# Designing a nanobody against pyroglutamyl-peptidase 1

The target is pyroglutamyl-peptidase 1 from Psyllidae, or possibly one domain of it. The nanobody sits on a patch of helices and loops that mixes hydrophobic and polar side chains. Every structure and outcome here is computed, and none is measured.

Target sequence: MAQAVELDTDTRGETSNALDVTASFKVLITGFGPFKTHTINPSWEAVSLLPDRIPNTNIEIVKEQIQVSYNYVDVTVPALWKKYNPDLVIHVGVSDMADKITLEVCGHRDNYASEDIYRKLPPNLKCKAAELCQCTDSIDVIKTALDVESLVKEFQTNKANINQVLDIDISRVDVCVSSNAGRYLCEYIYYTSLCLDNNRCLFIHVPTINSPYSLQELTQSLLCIIYIISQGQLSK

Starting nanobody: QVQLVESGGGLVQAEGSLRLSCLVSGDQFIVFTPGWYRQAPGKQREFVARILGSGSTEYADSVRGRFTISKDNSKKTLYLQMGSLQPEDTAVYYCRLSFAESYWGQGTQVTVSS

Predicted starting complex, target first:
């Protein structure tokens, strides 16, 4: 690596990995728009309540609602990555089957056989973003490079401290891991972002509101996960 | 932005009752953890009661069994029903909303005479 330009520290003399409180850590987080009987999708309800910034931190949160549409994802998600150039992307979707907040470790390319809100399917039932991947490995499944195991452990073992730091209460909230995001728009958007940069994205499934967690608990859990990932990235 | 307005304070005889209200302005009342705190003259502000994300309630030992916290999400209002009041309950009572940071009202005076 010929990155000799970092030796030019002429203006600031920075030599440590200490946090720069004037630089923001930008998180793009998305929830889905209306679908079937959901006039307001629980994933968007939870995401939309997040603050624009975590006070006393450099963490900025940008929130976007995504249509349940293959074409919308294909066009808009890459544009959002470019528009915001985020340090972290989190996609949030609802799962009627989940009883815990579920962290998805991977997204699959194939078998998108369920019609979107416009009754459309992706060509060949595959995620279009696969055309953009330049990996030497197989692209039929792409894993996030985020350390999901450590994230789950931190969530479970450090709740009391994080509750105090963020002024929240997620004491009864639990998280789990999944490798099957369901081959619909949730997995489609995840695979799309994984193709763009698997080092900086995660998908979170949330249960429906009050089954078992309140909307407040869902939003607070998203804030906790943002905090954990962002603090881990800044300490590298 | 969030603004909190407490009401319902006043002068009451020992063993009496009062109901405090905190009206919250702003779009996102439901996301906050609401609570009541109080500050007696010459003392530090202390916790009184709060409603947790699960819906359960938490009370300071000094008020447990005498005070009841509740909320009405549709009216964006937090309540504190105070019973069996004693002179030691004399304080300025503050409502608090917390999520990422804390927001405080300006307080309402409660005075319990013997």
């Amino acid at each position: 690596m010929a990155q000799a330009v970092e030796l030019d520290t002429d203006t600031r003399g920075e030599t440590s990995n200490a946090l720069d409180v004037t630089a923001s850590f930008k998180v793009l987080i998305t929830g889905f728009g209306p679908f079937k009987t959901h006039t307001i999708n629980p994933s968007w309800e939870a995401v939309s309540l997040l603050p624009d910034r975590i006070p006393n931190t450099n963490i900025e949160i940008v929130k976007e609602q995504i249509q349940v549409s293959y074409n919308y994802v294909d066009v808009t998600v890459p544009a959002l990555w470019k528009k915001y150039n985020p340090d972290l992307v989190i996609h949030v979707g609802v799962s009627d089957m989940a009883d815990k907040i579920t962290l998805e470790v991977c997204g699959h390319r194939d078998n998108y056989a369920s019609e979107d809100i416009y009754r459309k399917l992706p060509p060949n039932l595959k995620c279009k973003a696969a055309e953009l991947c330049q990996c030497t490995d197989s692209i039929d499944v792409i894993k996030t490079a985020l350390d999901v195991e450590s994230l789950v452990k931190e969530f479970q073992t450090n709740k009391a401290n994080i509750n105090q730091v963020l002024d929240i209460d997620i004491s009864r909230v639990d998280v789990c891991v999944s490798s099957n995001a369901g081959r619909y728009l949730c997995e489609y958007i995840y695979y799309t972002s994984l193709c763009l940069d698997n080092n900086r994205c995660l998908f979170i499934h949330v249960p429906t509101i009050n089954s078992p967690y309140s909307l407040q608990e869902l939003t607070q859990s998203l804030l906790c996960i943002i905090y954990i990932i962002s603090q881990g990235q800044l300490s590298k | 932005q969030v603004q909190l307005v407490e009401s319902g304070g006043g002068l009451v005889q020992a063993e009496g009752s009062l109901r405090l209200s905190c009206l919250v302005s702003g779009d996102q009342f439901i996301v906050f953890t609401p609570g009541w705190y109080r500050q007696a003259p010459g003392k530090q502000r202390e916790f009184v009661a709060r409603i947790l994300g699960s819906g359960s309630t938490e009370y300071a030992d000094s008020v447990r069994g005498r005070f009841t916290i509740s909320k009405d999400n549709s009216k964006k209002t937090l309540y504190l029903q105070m019973g069996s009041l004693q002179p030691e309950d004399t304080a300025v009572y503050y409502c608090r909303l917390s999520f990422a940071e804390s927001y405080w009202g300006q307080g309402t005076q409660v005075t319990v005479s013997s």

Residues are numbered sequentially along each chain, without an antibody scheme. Each step makes one edit to the parent sequence, the best nanobody so far.

## CDR3 and the target's loops

Does A100F, in CDR3, bind better or worse than the starting nanobody? Far worse, by prediction. The binder's A100 rests against target P55 and forms a backbone-to-backbone hydrogen bond with target L166. With phenylalanine, the nanobody cannot be placed reliably, perhaps because the rigid ring is too bulky here.

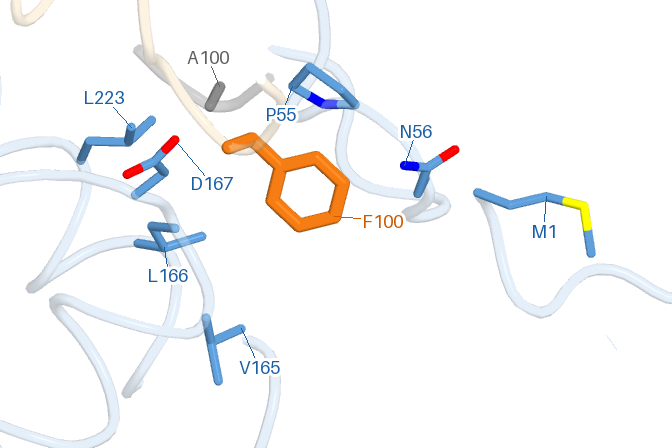
A100F near target P55, L166 and L223, with the old side chain gray, the new one orange and target residues blue. Here and below, any dashes link polar atoms that lie close in one sampled model; some don't hold up in repeat predictions, and the text doesn't count them.

Which way does A100L shift affinity? Upward; predicted affinity rises sharply. Leucine keeps both of alanine's interactions and also packs against target P51, L166 and L223. It probably fills a hydrophobic hollow, outweighing the loss of binder F32's backbone bond to target Q216 and of the packing of binder S98 and F99 against target D167 and T219, respectively. A100L joins the parent sequence.

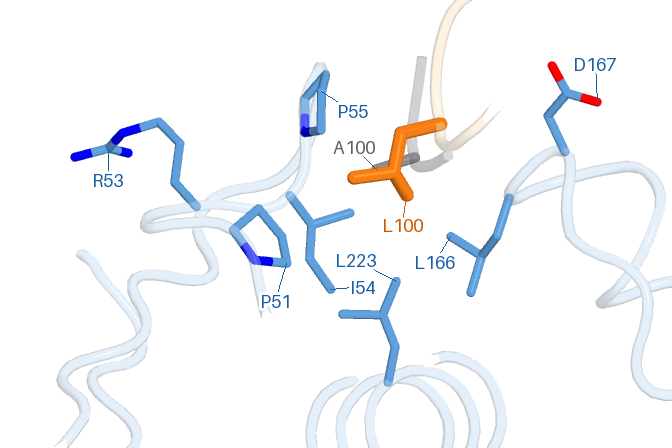
A100L among target P51, P55, L166 and L223.

Would R96L give a better binder? Yes, a better one is predicted. The binder's R96 forms a salt bridge with target D167, while leucine has no lasting contact with the target. The contacts do not explain the gain, but a modelled salt bridge is evidently not always worth keeping. R96L is carried forward.

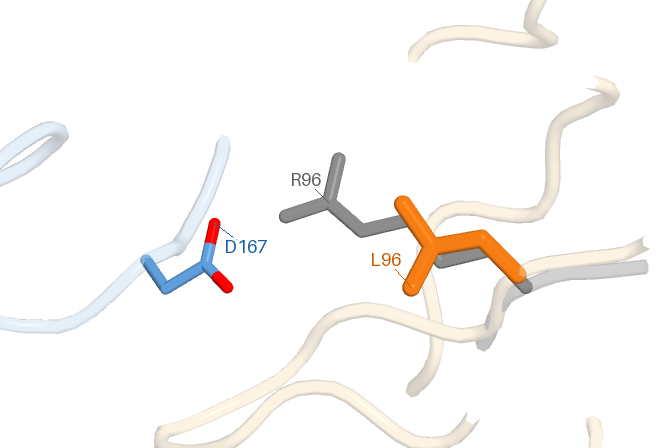
R96L beside target D167.

## CDR2 and CDR1

Is binding stronger or weaker with G53A, in CDR2? Weaker; predicted binding drops. The binder's G53 backbone hydrogen-bonds to target D169 and S214. Alanine leans on target D169 and Q216 but keeps only the S214 bond.

Other binder residues change too: S54 loses its backbone bond to target E217, V31 lets go of target T219 and Q220, and the backbones of V31 and F32 bond to target Q216. The added methyl may nudge both loops out of their better arrangement, and glycine stays.

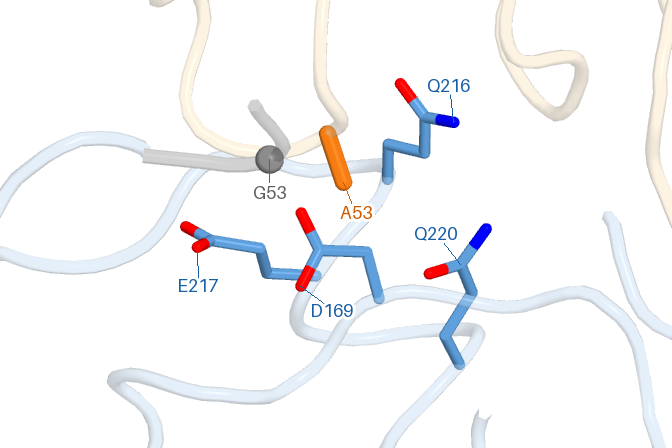
G53A with target D169, Q216, E217 and Q220.

In which direction does Q28L, in CDR1, move affinity? Steeply downward, in the prediction. The binder's Q28 lies against target L49 and hydrogen-bonds to its backbone. Leucine's side chain cannot make that bond, which may be why no dependable binding arrangement emerges.

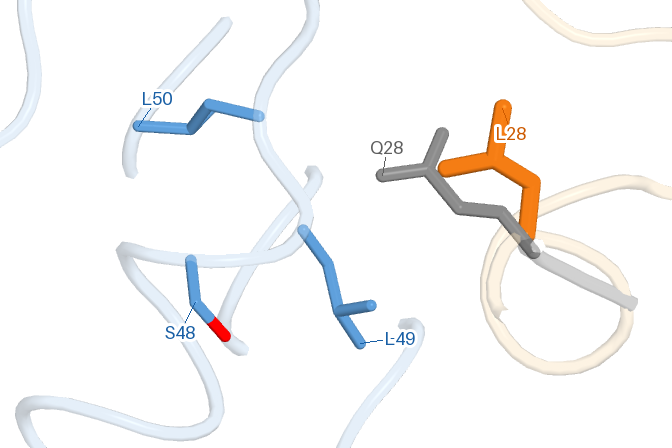
Q28L next to target S48, L49 and L50.

## The middle of CDR3

Would ordering F99A improve on the parent sequence? No, it is expected to bind far worse. The binder's F99 ring nestles among target P51, I168, Q220 and L223. Alanine removes most of that nonpolar surface, probably taking away an anchor, and the nanobody's position becomes uncertain.

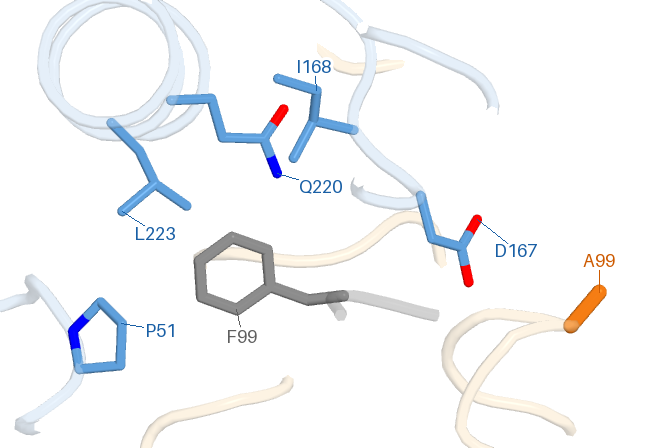
F99A laid onto the parent's pose, with target P51, I168, Q220 and L223.

Does F99H bind better or worse? Far worse, as computed, with no trustworthy placement. Histidine offers the same target residues a ring, but a smaller and more polar one. Together with alanine, it suggests that this position needs hydrophobic bulk.

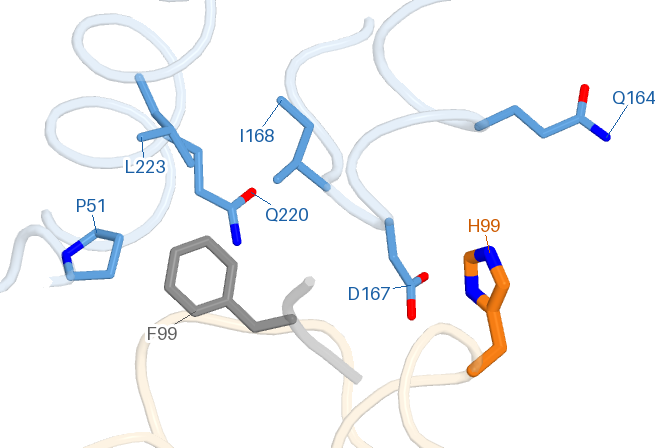
F99H overlaid on the parent's pose, near target P51, I168, Q220 and L223.

Where does S98D take affinity? Down; the predicted fall is large. The binder's S98 only grazes target D167. Aspartate would bring one negative charge near another, a plausible reason why the model finds no convincing complex.

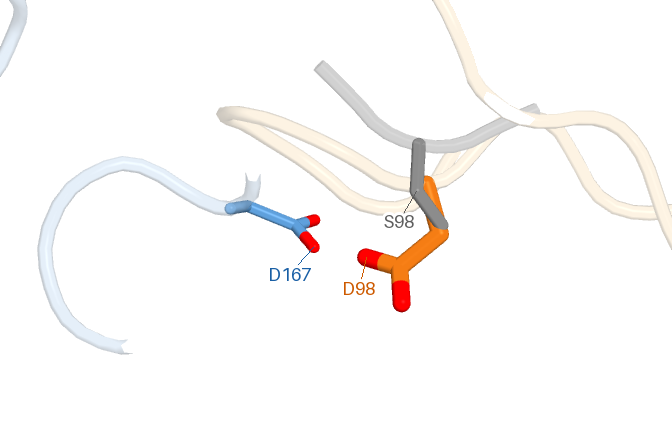
S98D set onto the parent's pose, beside target D167.

## Across the three binder loops

Would F32A, in CDR1, make a better binder? Yes, predicted binding improves. The binder's F32 hardly reaches target Q216, and alanine just brushes target Q216 and Q220. Meanwhile, binder D27 takes over from Q28 in packing against target L49. Removing a large, little-used ring may let the loop settle, though these contacts leave the cause open. F32A enters the parent sequence.

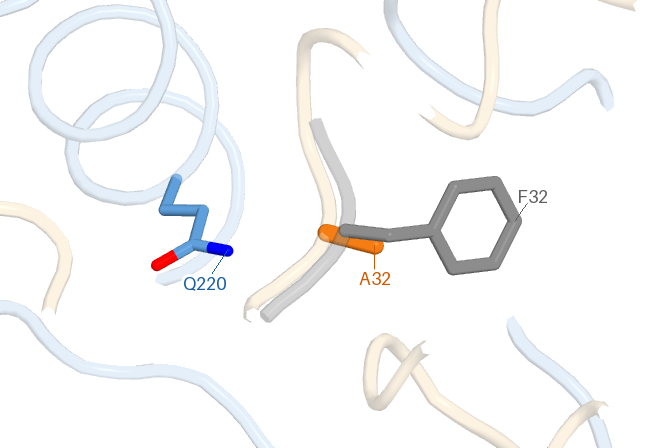
F32A near target Q220.

Is L100G, in CDR3, better or worse than the parent sequence? Much worse; modelled binding drops, and no reliable pose remains. Glycine could still offer a backbone bond to target L166, but has no side chain to replace leucine's packing against target P51, P55, L166 and L223. It may also loosen the loop. Glycine and alanine seem too small for this position, and phenylalanine too large or ill-shaped.

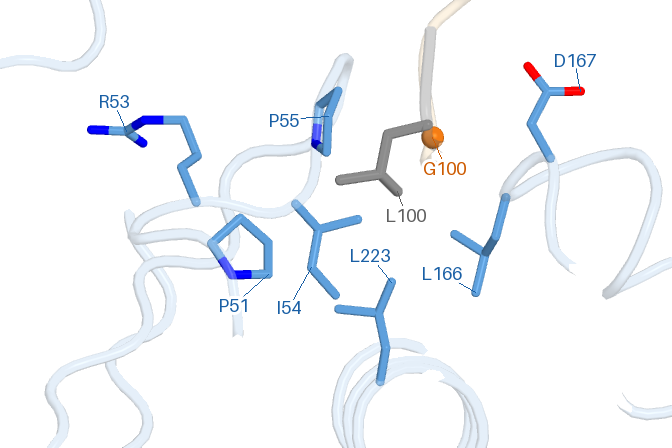
L100G among target P51, P55, L166 and L223.

Which way does S54M, in CDR2, push affinity? Downward, by a wide predicted margin. The binder's S54 contacts target R172 and bonds through its backbone to target E217. Methionine retains the R172 contact but loses the bond, so the longer side chain may be displacing the backbone.

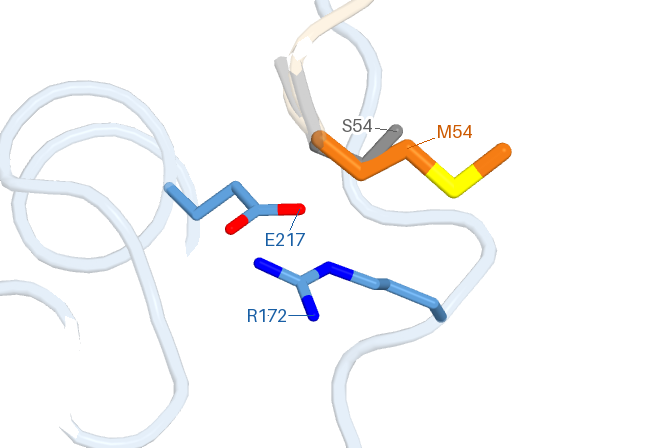
S54M with target R172 and E217.

Would V31R, in CDR1, be an improvement? No, it is predicted to bind far worse. The binder's V31 sits against target T219, with its backbone bonded to target Q220. Long, charged arginine probably cannot fit so close to this helix, and the binding geometry is left unresolved.

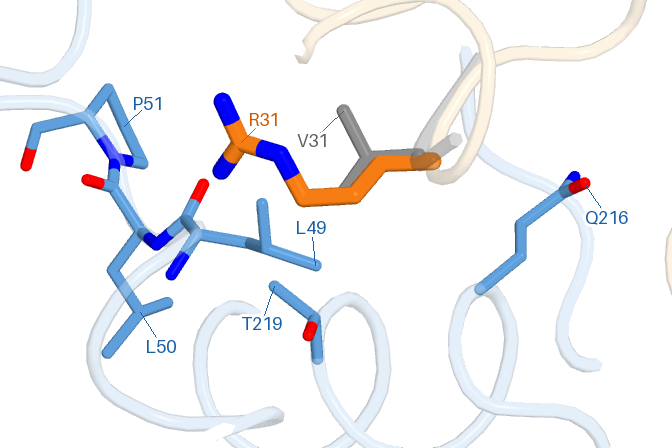
V31R placed on the parent's pose, near target L49, P51, Q216 and T219.

## Around target D167, Q216 and Q220

Does T33N, in CDR1, strengthen or weaken binding? It greatly weakens predicted binding. Like the binder's T33, asparagine hydrogen-bonds to target Q216. It adds a bond to the backbone of target D167, and binder A32 gains a backbone bond to target Q216. These contacts do not account for the drop: extra hydrogen bonds need not mean a better design.

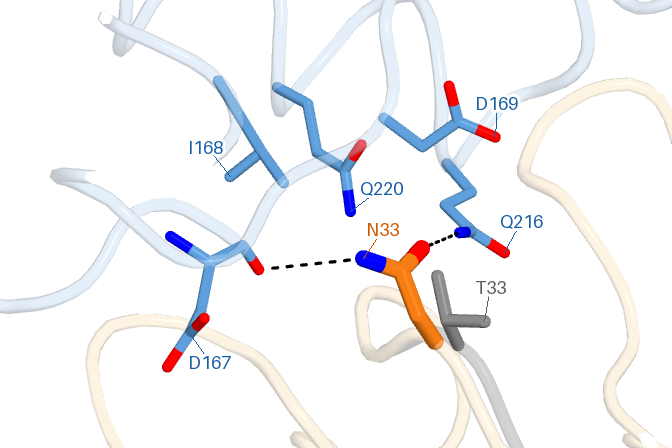
T33N with target D167, D169, Q216 and Q220.

How does affinity respond to S98F, in CDR3? It is expected to fall a long way. Phenylalanine presses against target D167, which serine only skims, and binder A32 again gains a backbone bond to target Q216. Covering a carboxylate with a nonpolar ring may be costly. Taken with S98D, this suggests that a small, uncharged side chain suits the position.

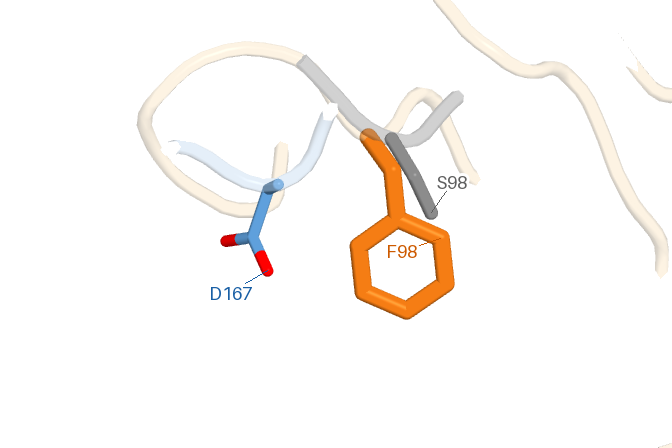
S98F beside target D167.

Would ordering A32K, in CDR1, yield a better binder? No, a far worse one is predicted. The binder's A32 lightly touches target Q216 and Q220, whereas the lysine variant has no well-defined place on the target. Since alanine also outperforms phenylalanine, small size is probably what helps here.

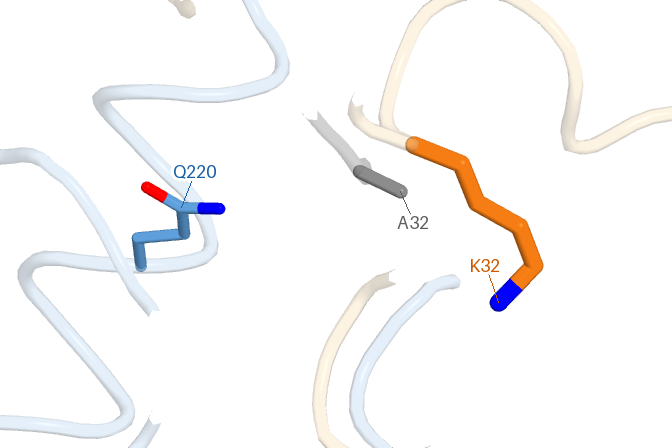
A32K near target Q220.

Does F99R, in CDR3, bind better or worse? Far worse; computed binding drops, and the pose is uncertain. Arginine brings a charge to where the binder's F99 meets target P51, I168, Q220 and L223. As with alanine and histidine, the likely cost is lost hydrophobic packing.

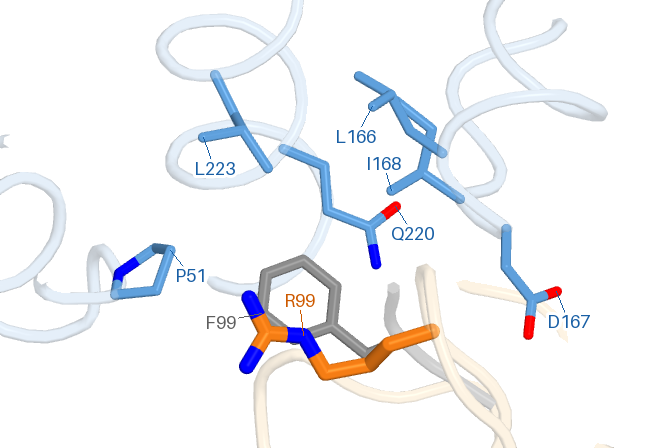
F99R superimposed on the parent's pose, with target P51, I168, Q220 and L223.

## The whole interface

The best design is F32A/R96L/A100L. It is predicted to bind far better than the starting nanobody, and its interface is modelled with confidence.

Final sequence: QVQLVESGGGLVQAEGSLRLSCLVSGDQFIVATPGWYRQAPGKQREFVARILGSGSTEYADSVRGRFTISKDNSKKTLYLQMGSLQPEDTAVYYCLLSFLESYWGQGTQVTVSS

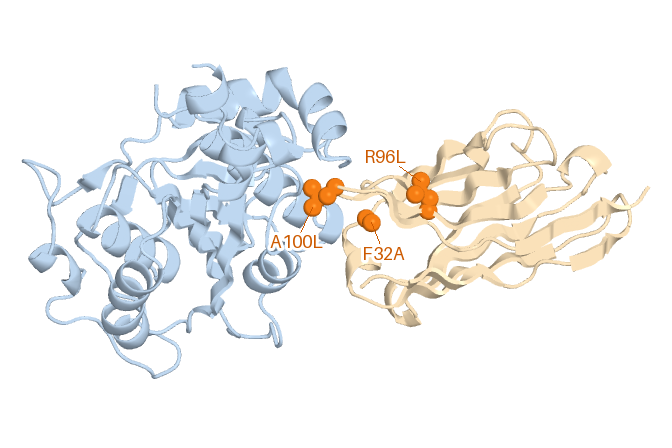
The final complex, with the target pale blue, the binder pale orange and the F32A/R96L/A100L side chains as orange spheres.

The predictions favor a hydrophobic pair in the binder's CDR3: phenylalanine at 99 against target I168 and Q220, and leucine at 100 against target P55 and L166, with both touching target P51 and L223. Every alternative tried at either position fares much worse.

Around this pair, they favor keeping binder Q28 by target L49, compact V31 and T33 along the target helix bearing Q216 and Q220, and small G53 and S54, whose backbones bond to target D169, S214 and E217. They also prefer alanine at binder position 32, serine at 98, and leucine over arginine at 96. The edits to avoid are new charges like those tried at binder positions 31, 32, 98 and 99, and added bulk at 32, 53, 54 or 98, even when it creates new contacts.